Designing a minibinder against a Spirochaetota phosphatase domain

A methionine at the very start of the target chain lies in the binding site, together with a short strand, nearby loops and parts of two helices. The target is a tyrosine specific protein phosphatases domain-containing protein from Spirochaetota, possibly just one domain of it, and the binder is a helical protein of 90 residues. All structures and changes in binding described here are computer predictions, not laboratory measurements.

Target sequence: MNFCFVYEELLSASSQPGASERLETYLSLYRENGIKVLISLHKVIKLPDKFKKYFTVYNIPLSENEVPSIEQIDKIVKTAVKHLKKKESVNINCASGIERSGIILVAVLMRFLNKSYHDALKMVSEHRYGVESREIENLLVEYEKLNIEKVKNKV

Starting binder: VSRSDIKSFAWNVKMFAEDVGNPEEAKQLLYDPLTRADPELARALERLIAIASDPSSSPEEIERAKEEVFAAARRAMREARRELRRRARQ

Computed backbone of the complex, before any changes:
């Protein structure tokens, strides 16, 4: 399951329930923890339609075998931040809830809290395994720079 | 250790109990804040990971190691809740 909040009770990650016999357990988990928004990153398996009765559901897939593009990251981050600004608790889920979700959690905290990559990674690492590689670091440092430039251009 | 850390841990332990024998889920529990604060729980998880990763381990050995993890997890959650109550007195 790998369920974990990384920022208050507003931002969490987990594995995805898929079509497993654990569906009712995932439903209870999300509802009892106040989750309002589910952002699924799974490329193949989609969240069950019955979850749409309880949650705002997005399916924004990332490949598990590729480093995401800045465009893919930004799309997911903008979606999460929109709901976080409304104080709606967001859960990011993928197959295991480790690699892809870990990348997105850091990127969301960078954008939502105006944190550097290293500071956001530190926040995530206090609660779960922080995903680290040179490729991911380079990607998210680039994303950080683009976020700063975006703020400057709005002046 | 926060109240939300205890809630997350309780759910992860419950799901681990329902899908027992997945060493990757057990490894993730090693990084949990409750496990980091509790050496006895860490040792129980490490023993389960070692036993479950050994193809010569019997089902009984795996089941016994799981029960040790669950006992340690229940104790760790009780201790964490008690510490939160102690801090709330201040």
């Amino acid at each position: 399951m790998n369920f974990c909040f990384v920022y208050e009770e507003l931002l969490s990650a987990s594995s995805q329930p898929g079509a497993s016999e654990r569906l009712e357990t995932y439903l209870s988990l999300y509802r009892e923890n106040g989750i309002k928004v589910l952002i699924s990153l799974h490329k193949v398996i989609k969240l069950p339609d019955k979850f749409k009765k309880y949650f705002t559901v997005y399916n924004i897939p990332l490949s598990e075998n590729e480093v995401p593009s800045i465009e893919q990251i930004d799309k997911i981050v903008k979606t999460a931040v929109k709901h976080l600004k409304k104080k709606e608790s967001v859960n990011i889920n993928c197959a295991s809830g480790i690699e892809r979700s870990g990348i997105i959690l850091v990127a969301v905290l960078m954008r939502f809290l105006n944190k550097s990559y290293h500071d956001a990674l530190k926040m995530v690492s206090e609660h779960r395994y922080g995903v680290e590689s040179r490729e991911i670091e380079n990607l998210l440092v680039e994303y950080e720079k683009l976020n700063i430039e975006k703020v400057k251009n709005k002046v | 250790v926060s109240r939300s850390d205890i809630k997350s841990f309780a759910w992860n332990v419950k799901m681990f109990a329902e899908d027992v024998g997945n060493p990757e889920e057990a490894k993730q529990l090693l990084y949990d804040p409750l496990t980091r604060a509790d050496p006895e729980l860490a040792r129980a998880l490490e023993r389960l990971i070692a036993i479950a990763s050994d193809p010569s381990s019997s089902p009984e050995e795996i089941e016994r190691a799981k029960e040790e993890v669950f006992a340690a997890a229940r104790r760790a959650m009780r201790e964490a809740r008690r510490e939160l109550r102690r801090r709330a007195r201040q």

Each design mutates the reference, meaning the best binder so far, and is compared with it. The starting binder is the first reference.

1. W11K replaces Trp11, which lies on the binder's first helix and rests against target Thr25, Ser28 and Leu29. The result is a predicted loss, and the reference stands. The binder finds no reliable placement, probably because a flexible, charged lysine is a poor substitute for a ring beside a leucine.

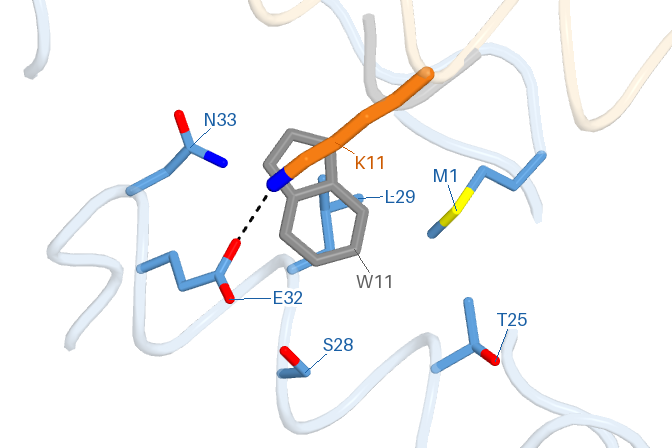
W11K near target Thr25, Ser28 and Leu29, with the old side chain in gray, the new one in orange and target residues in blue. Each close-up shows one of several predicted models, with close polar atoms joined by dashes; the description keeps to bonds found in a majority of the models.

2. N12H+M15Y changes two more residues of that helix. Binder Asn12 hydrogen-bonds to the backbone of target Asn2 and Phe3, while binder Met15 touches target Met1, Arg22 and Thr25. The pair comes out behind in the prediction and is dropped. Again the placement is uncertain. Histidine may disturb the hydrogen bonds or tyrosine may crowd its site, but the effects cannot be separated.

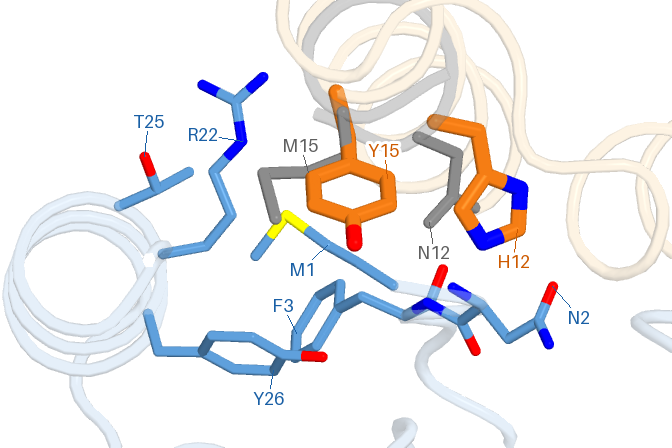
N12H+M15Y beside target Met1, Asn2, Phe3 and Arg22.

3. W11F returns to the binder tryptophan that lies against target Thr25, Ser28 and Leu29. A large predicted gain makes this the new reference. Phe11 keeps the contact with target Leu29 and reaches Phe3, Tyr26 and Tyr30, suggesting that the smaller ring settles into an aromatic pocket that tryptophan misses. Elsewhere, binder Arg3 gains a salt bridge to target Glu9.

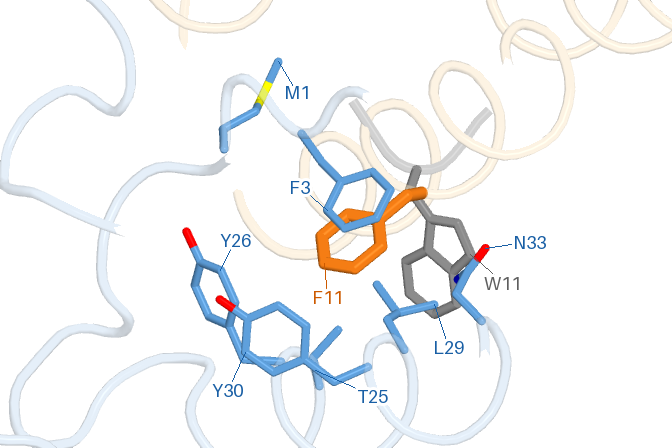
W11F among target Phe3, Tyr26, Leu29 and Tyr30.

4. M15V shortens binder Met15, which now touches target Met1, Arg22, Thr25, Tyr26 and Leu29. The design comes out ahead in the prediction and becomes the reference. Val15 retains Met1, Arg22 and Tyr26, along with a hydrogen bond from its backbone to Arg22. Binder Gln28 gains a hydrogen bond to the backbone of target Asn2. A compact hydrophobic side chain may let the helix seat better, even though it touches less of the target.

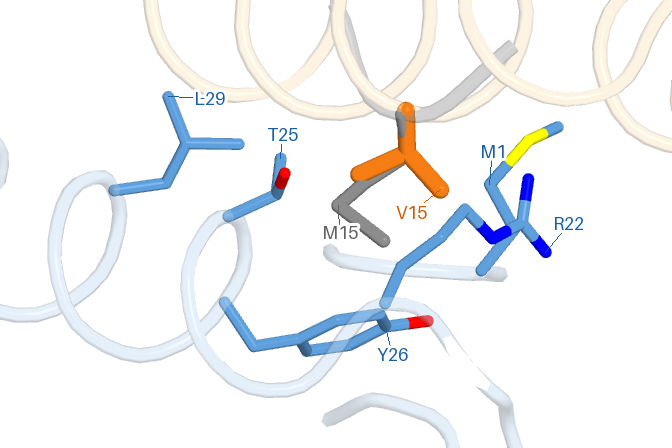
M15V beside target Met1, Arg22, Thr25, Tyr26 and Leu29.

5. V15Y+Q28W introduces aromatic rings on both of the binder's first two helices. Val15 sits against target Met1, Arg22 and Tyr26, and Gln28 touches target Met1 and hydrogen-bonds to Asn2. The predicted loss is large, so neither mutation is kept. Tyr15 has the same neighbors but loses the bond to Arg22, while Trp28 touches target Asn2 and Ile98 without hydrogen bonding. Binder Phe11 also leaves target Tyr26, and binder Glu25 loses its salt bridge to target Arg22. The combined bulk may wedge the surfaces apart.

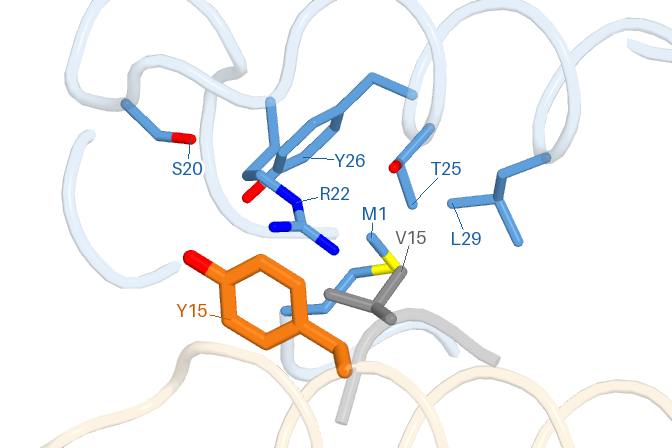
V15Y, one mutation of the pair, near target Met1, Arg22 and Tyr26.

6. K7T alters a lysine on the binder's first helix that forms a salt bridge with target Glu9. This design falls far behind in the prediction and is discarded. Thr7 touches target Phe5 and Asn33 instead. Short and neutral, it cannot replace the charge pairing, which probably helps anchor this end of the helix.

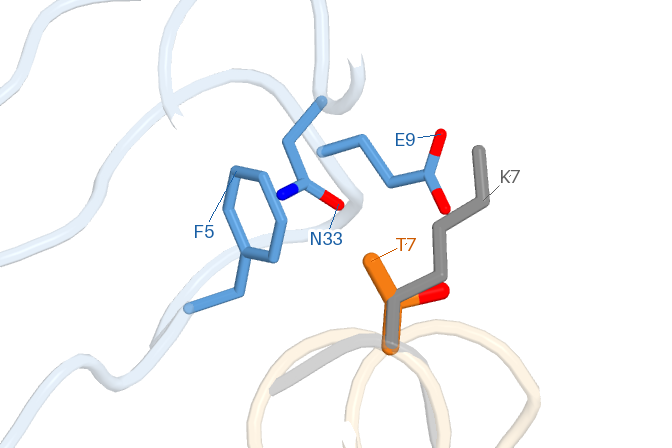
K7T with target Phe5, Glu9 and Asn33.

7. S8G removes the side chain of binder Ser8, which rests on target Phe3 and hydrogen-bonds to the backbone of Phe5. A predicted loss leaves the reference in place. Gly8 only grazes Phe3, and the hydrogen bond is gone. The missing hydroxyl is a likely cause, and glycine also tends to weaken helices.

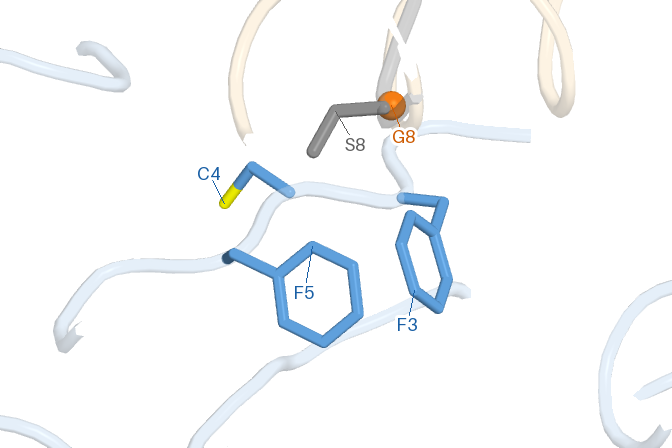
S8G next to target Phe3, Cys4 and Phe5.

8. F16Y+E25Y changes two binder residues that touch target Met1. Phe16 is on the first helix, and Glu25, on the second, also forms a salt bridge with target Arg22. Together they give a large predicted loss and are set aside. Tyr16 has no lasting target contact, while Tyr25 keeps Met1 but cannot form the salt bridge. Losing that charge is a plausible cause, although either mutation could contribute.

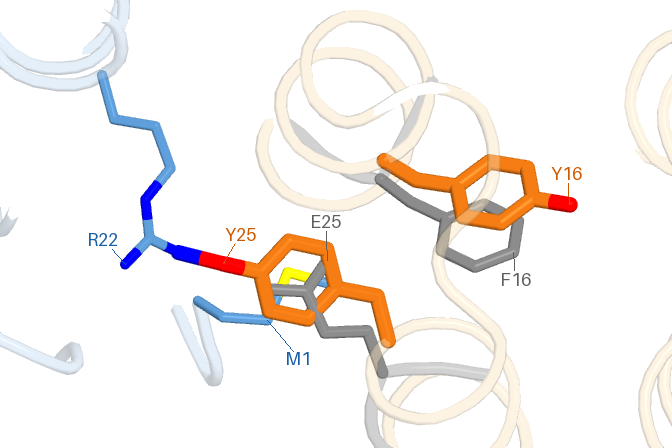
F16Y+E25Y near target Met1 and Arg22.

9. S8V puts a branched hydrocarbon in place of the binder serine that touches target Phe3 and bonds to the Phe5 backbone. It comes out far behind in the prediction and is not kept. No dependable binding position emerges. Like glycine, valine lacks the hydroxyl, and its extra bulk may also crowd the target strand.

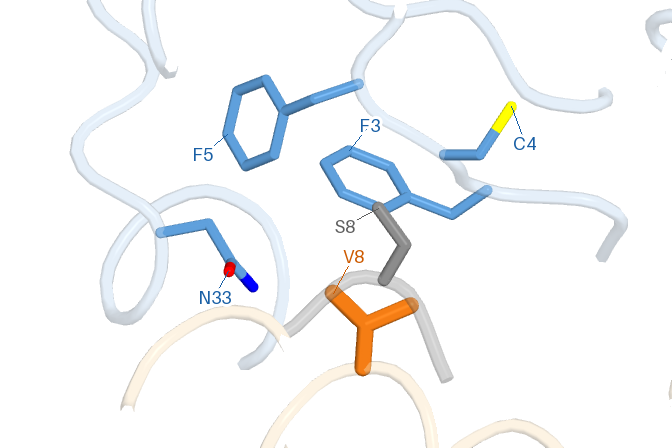
S8V beside target Phe3, Cys4, Phe5 and Asn33.

10. N12W+V15N replaces binder Asn12, which bonds to the backbone of target Asn2 and Phe3, and binder Val15, which meets target Met1, Arg22 and Tyr26. The outcome is a large predicted loss, and the reference is unchanged. With no trustworthy model of the complex, the reason is conjectural: a large ring displaces a hydrogen-bonding amide, while a new amide enters a mostly hydrophobic site.

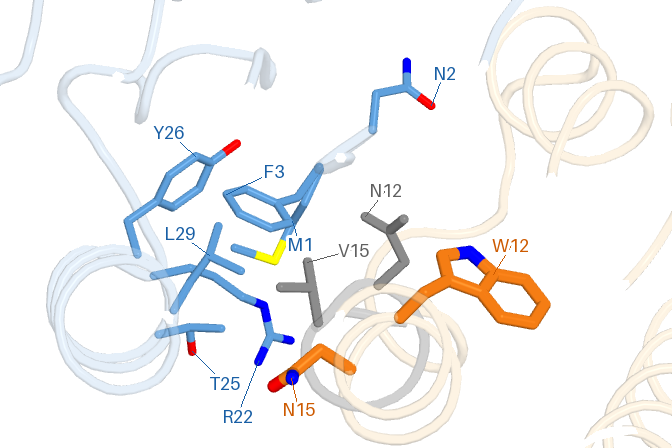
N12W+V15N near target Met1, Asn2, Phe3, Arg22 and Tyr26.

11. E18L changes a glutamate on the binder's first helix that hydrogen-bonds to target Thr25. Predicted binding is about level, so Glu18 stays. Leu18 lies against target Arg22 and Thr25, perhaps trading polar contact for packing of similar value. Binder Gln28 loses its bond to the target Asn2 backbone here, as it does in designs 6 to 8, so that change alone is unlikely to explain their predicted losses.

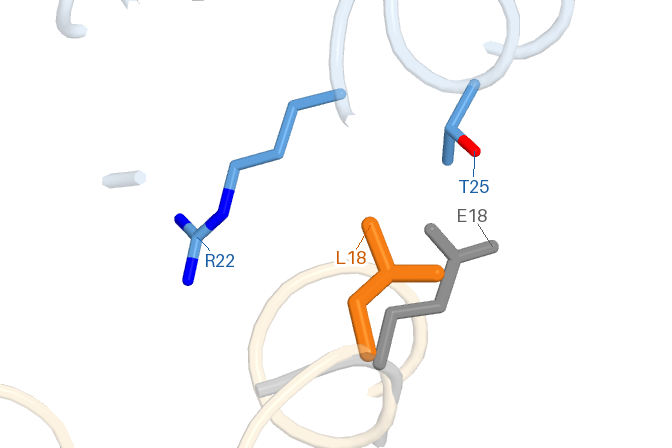
E18L beside target Arg22 and Thr25.

12. V15A trims the binder valine that contacts target Met1, Arg22 and Tyr26. The prediction puts this design behind, and valine is retained. Ala15 keeps the backbone hydrogen bond to Arg22 but packs only against Met1. Since valine outperforms both methionine and alanine, the site seems to suit an intermediate size.

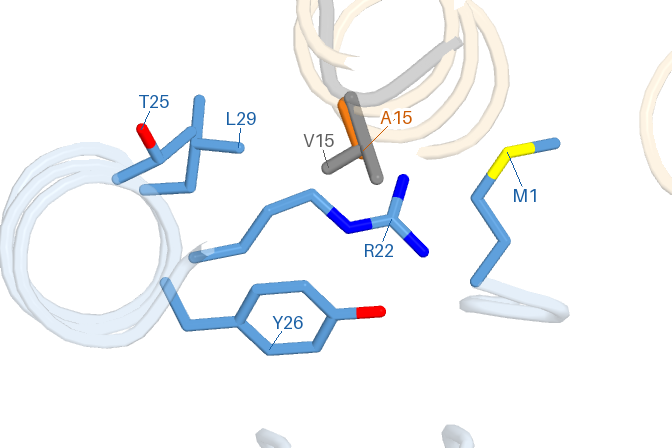
V15A with target Met1, Arg22 and Tyr26.

13. S4L+V20E changes binder Ser4, which touches target Phe5 from the start of the first helix, and binder Val20, a loop residue with no persistent target contact. The pair brings a predicted gain and becomes the reference. Leu4 spreads across target Phe5, Glu8 and Glu9, and binder Lys7 regains contact with Phe5. Glu20 stays clear of the target. The wider packing of leucine is a plausible explanation, but neither mutation is tested alone.

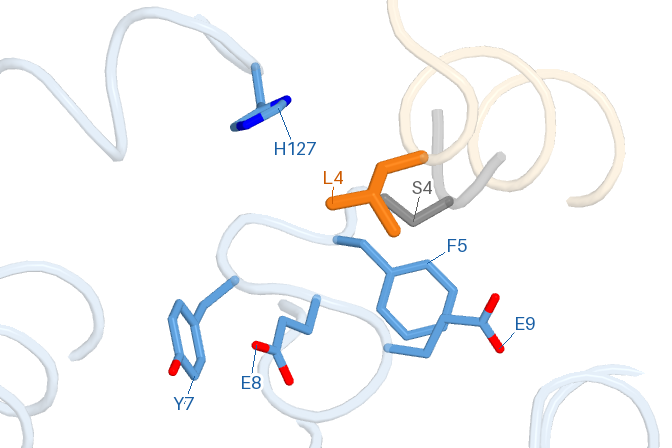
S4L, one mutation of the pair, near target Phe5, Tyr7, Glu8 and Glu9.

14. V1M replaces the binder's first residue, which makes no regular contact with the target. A predicted loss follows, and Val1 remains. The new methionine does not engage the target either, so the contacts leave this result unexplained.

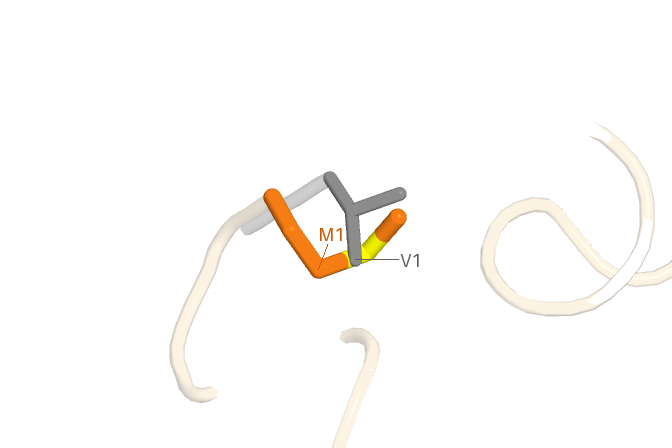
V1M, with no target residue close enough to be drawn.

15. Y31D replaces a tyrosine on the binder's second helix that leans on target Tyr129. The prediction is essentially unchanged, and the reference holds. Asp31 has no stable target contact, and binder Asn12 loses its bond to the target Asn2 backbone. The contact between the tyrosines appears to add little.

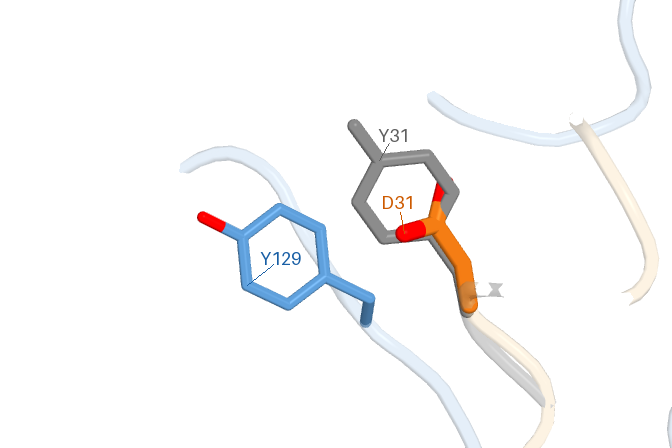
Y31D near target Tyr129.

16. D19P+E67Q changes Asp19, on the binder's first helix, which forms a salt bridge with target Arg22, and Glu67, on its fifth helix, which does not engage the target. There is no clear predicted gain or loss, and the pair is not adopted. Neither new residue holds a target contact. Hydrogen bonds return between the binder Val15 backbone and target Arg22, and between binder Glu18 and target Thr25, possibly offsetting the lost salt bridge.

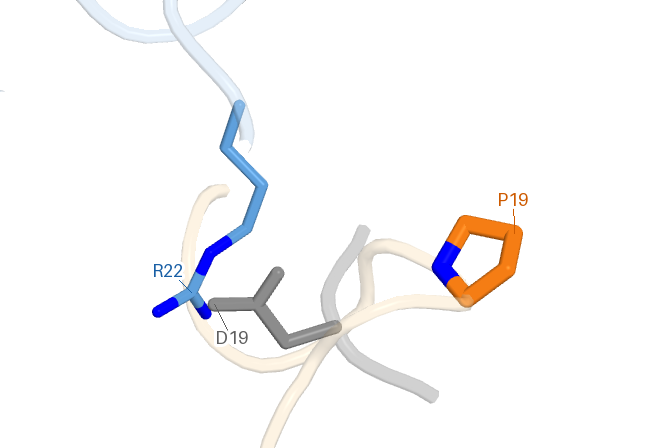
D19P, one mutation of the pair, beside target Arg22.

The best binder overall is design 13, which carries S4L+W11F+M15V+V20E. It has a confidently modelled interface and comes out far ahead of the starting binder in the prediction.

Final binder: VSRLDIKSFAFNVKVFAEDEGNPEEAKQLLYDPLTRADPELARALERLIAIASDPSSSPEEIERAKEEVFAAARRAMREARRELRRRARQ

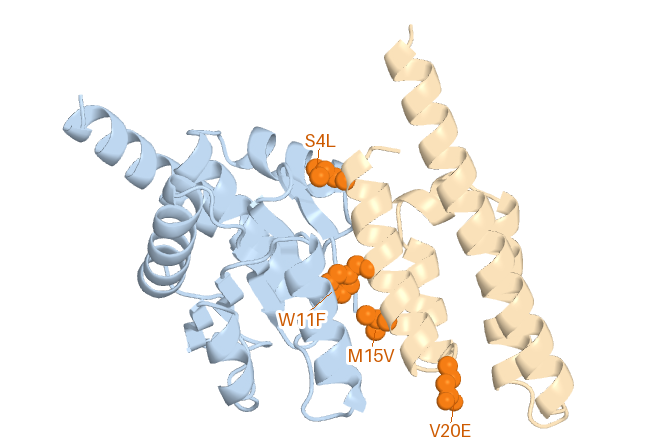
The final complex, with the target in pale blue, the binder in pale orange and side chains that differ from the start as orange spheres.

Against this target, the predictions favor a first helix with closely fitted hydrophobic side chains. Binder position 11 does best with phenylalanine, set among target Phe3, Tyr26, Leu29 and Tyr30, and position 15 with valine against target Met1 and Tyr26. Leucine at binder position 4, over target Phe5, is favored as part of a pair with Glu20.

The predictions also favor keeping the polar anchors: binder Lys7 paired with target Glu9, and a small hydroxyl at binder position 8 for the target Phe5 backbone. Binder Asn12 and Gln28, which bond to the target's N-terminal backbone, and binder Glu25, which pairs with target Arg22, seem worth preserving, though they are changed only in double mutants. Binder positions 18, 19 and 31 look more tolerant. The changes to avoid, on these predictions, are lysine at binder position 11, threonine at 7, glycine or valine at 8, alanine at 15, and combinations that bring larger rings around the target's first few residues.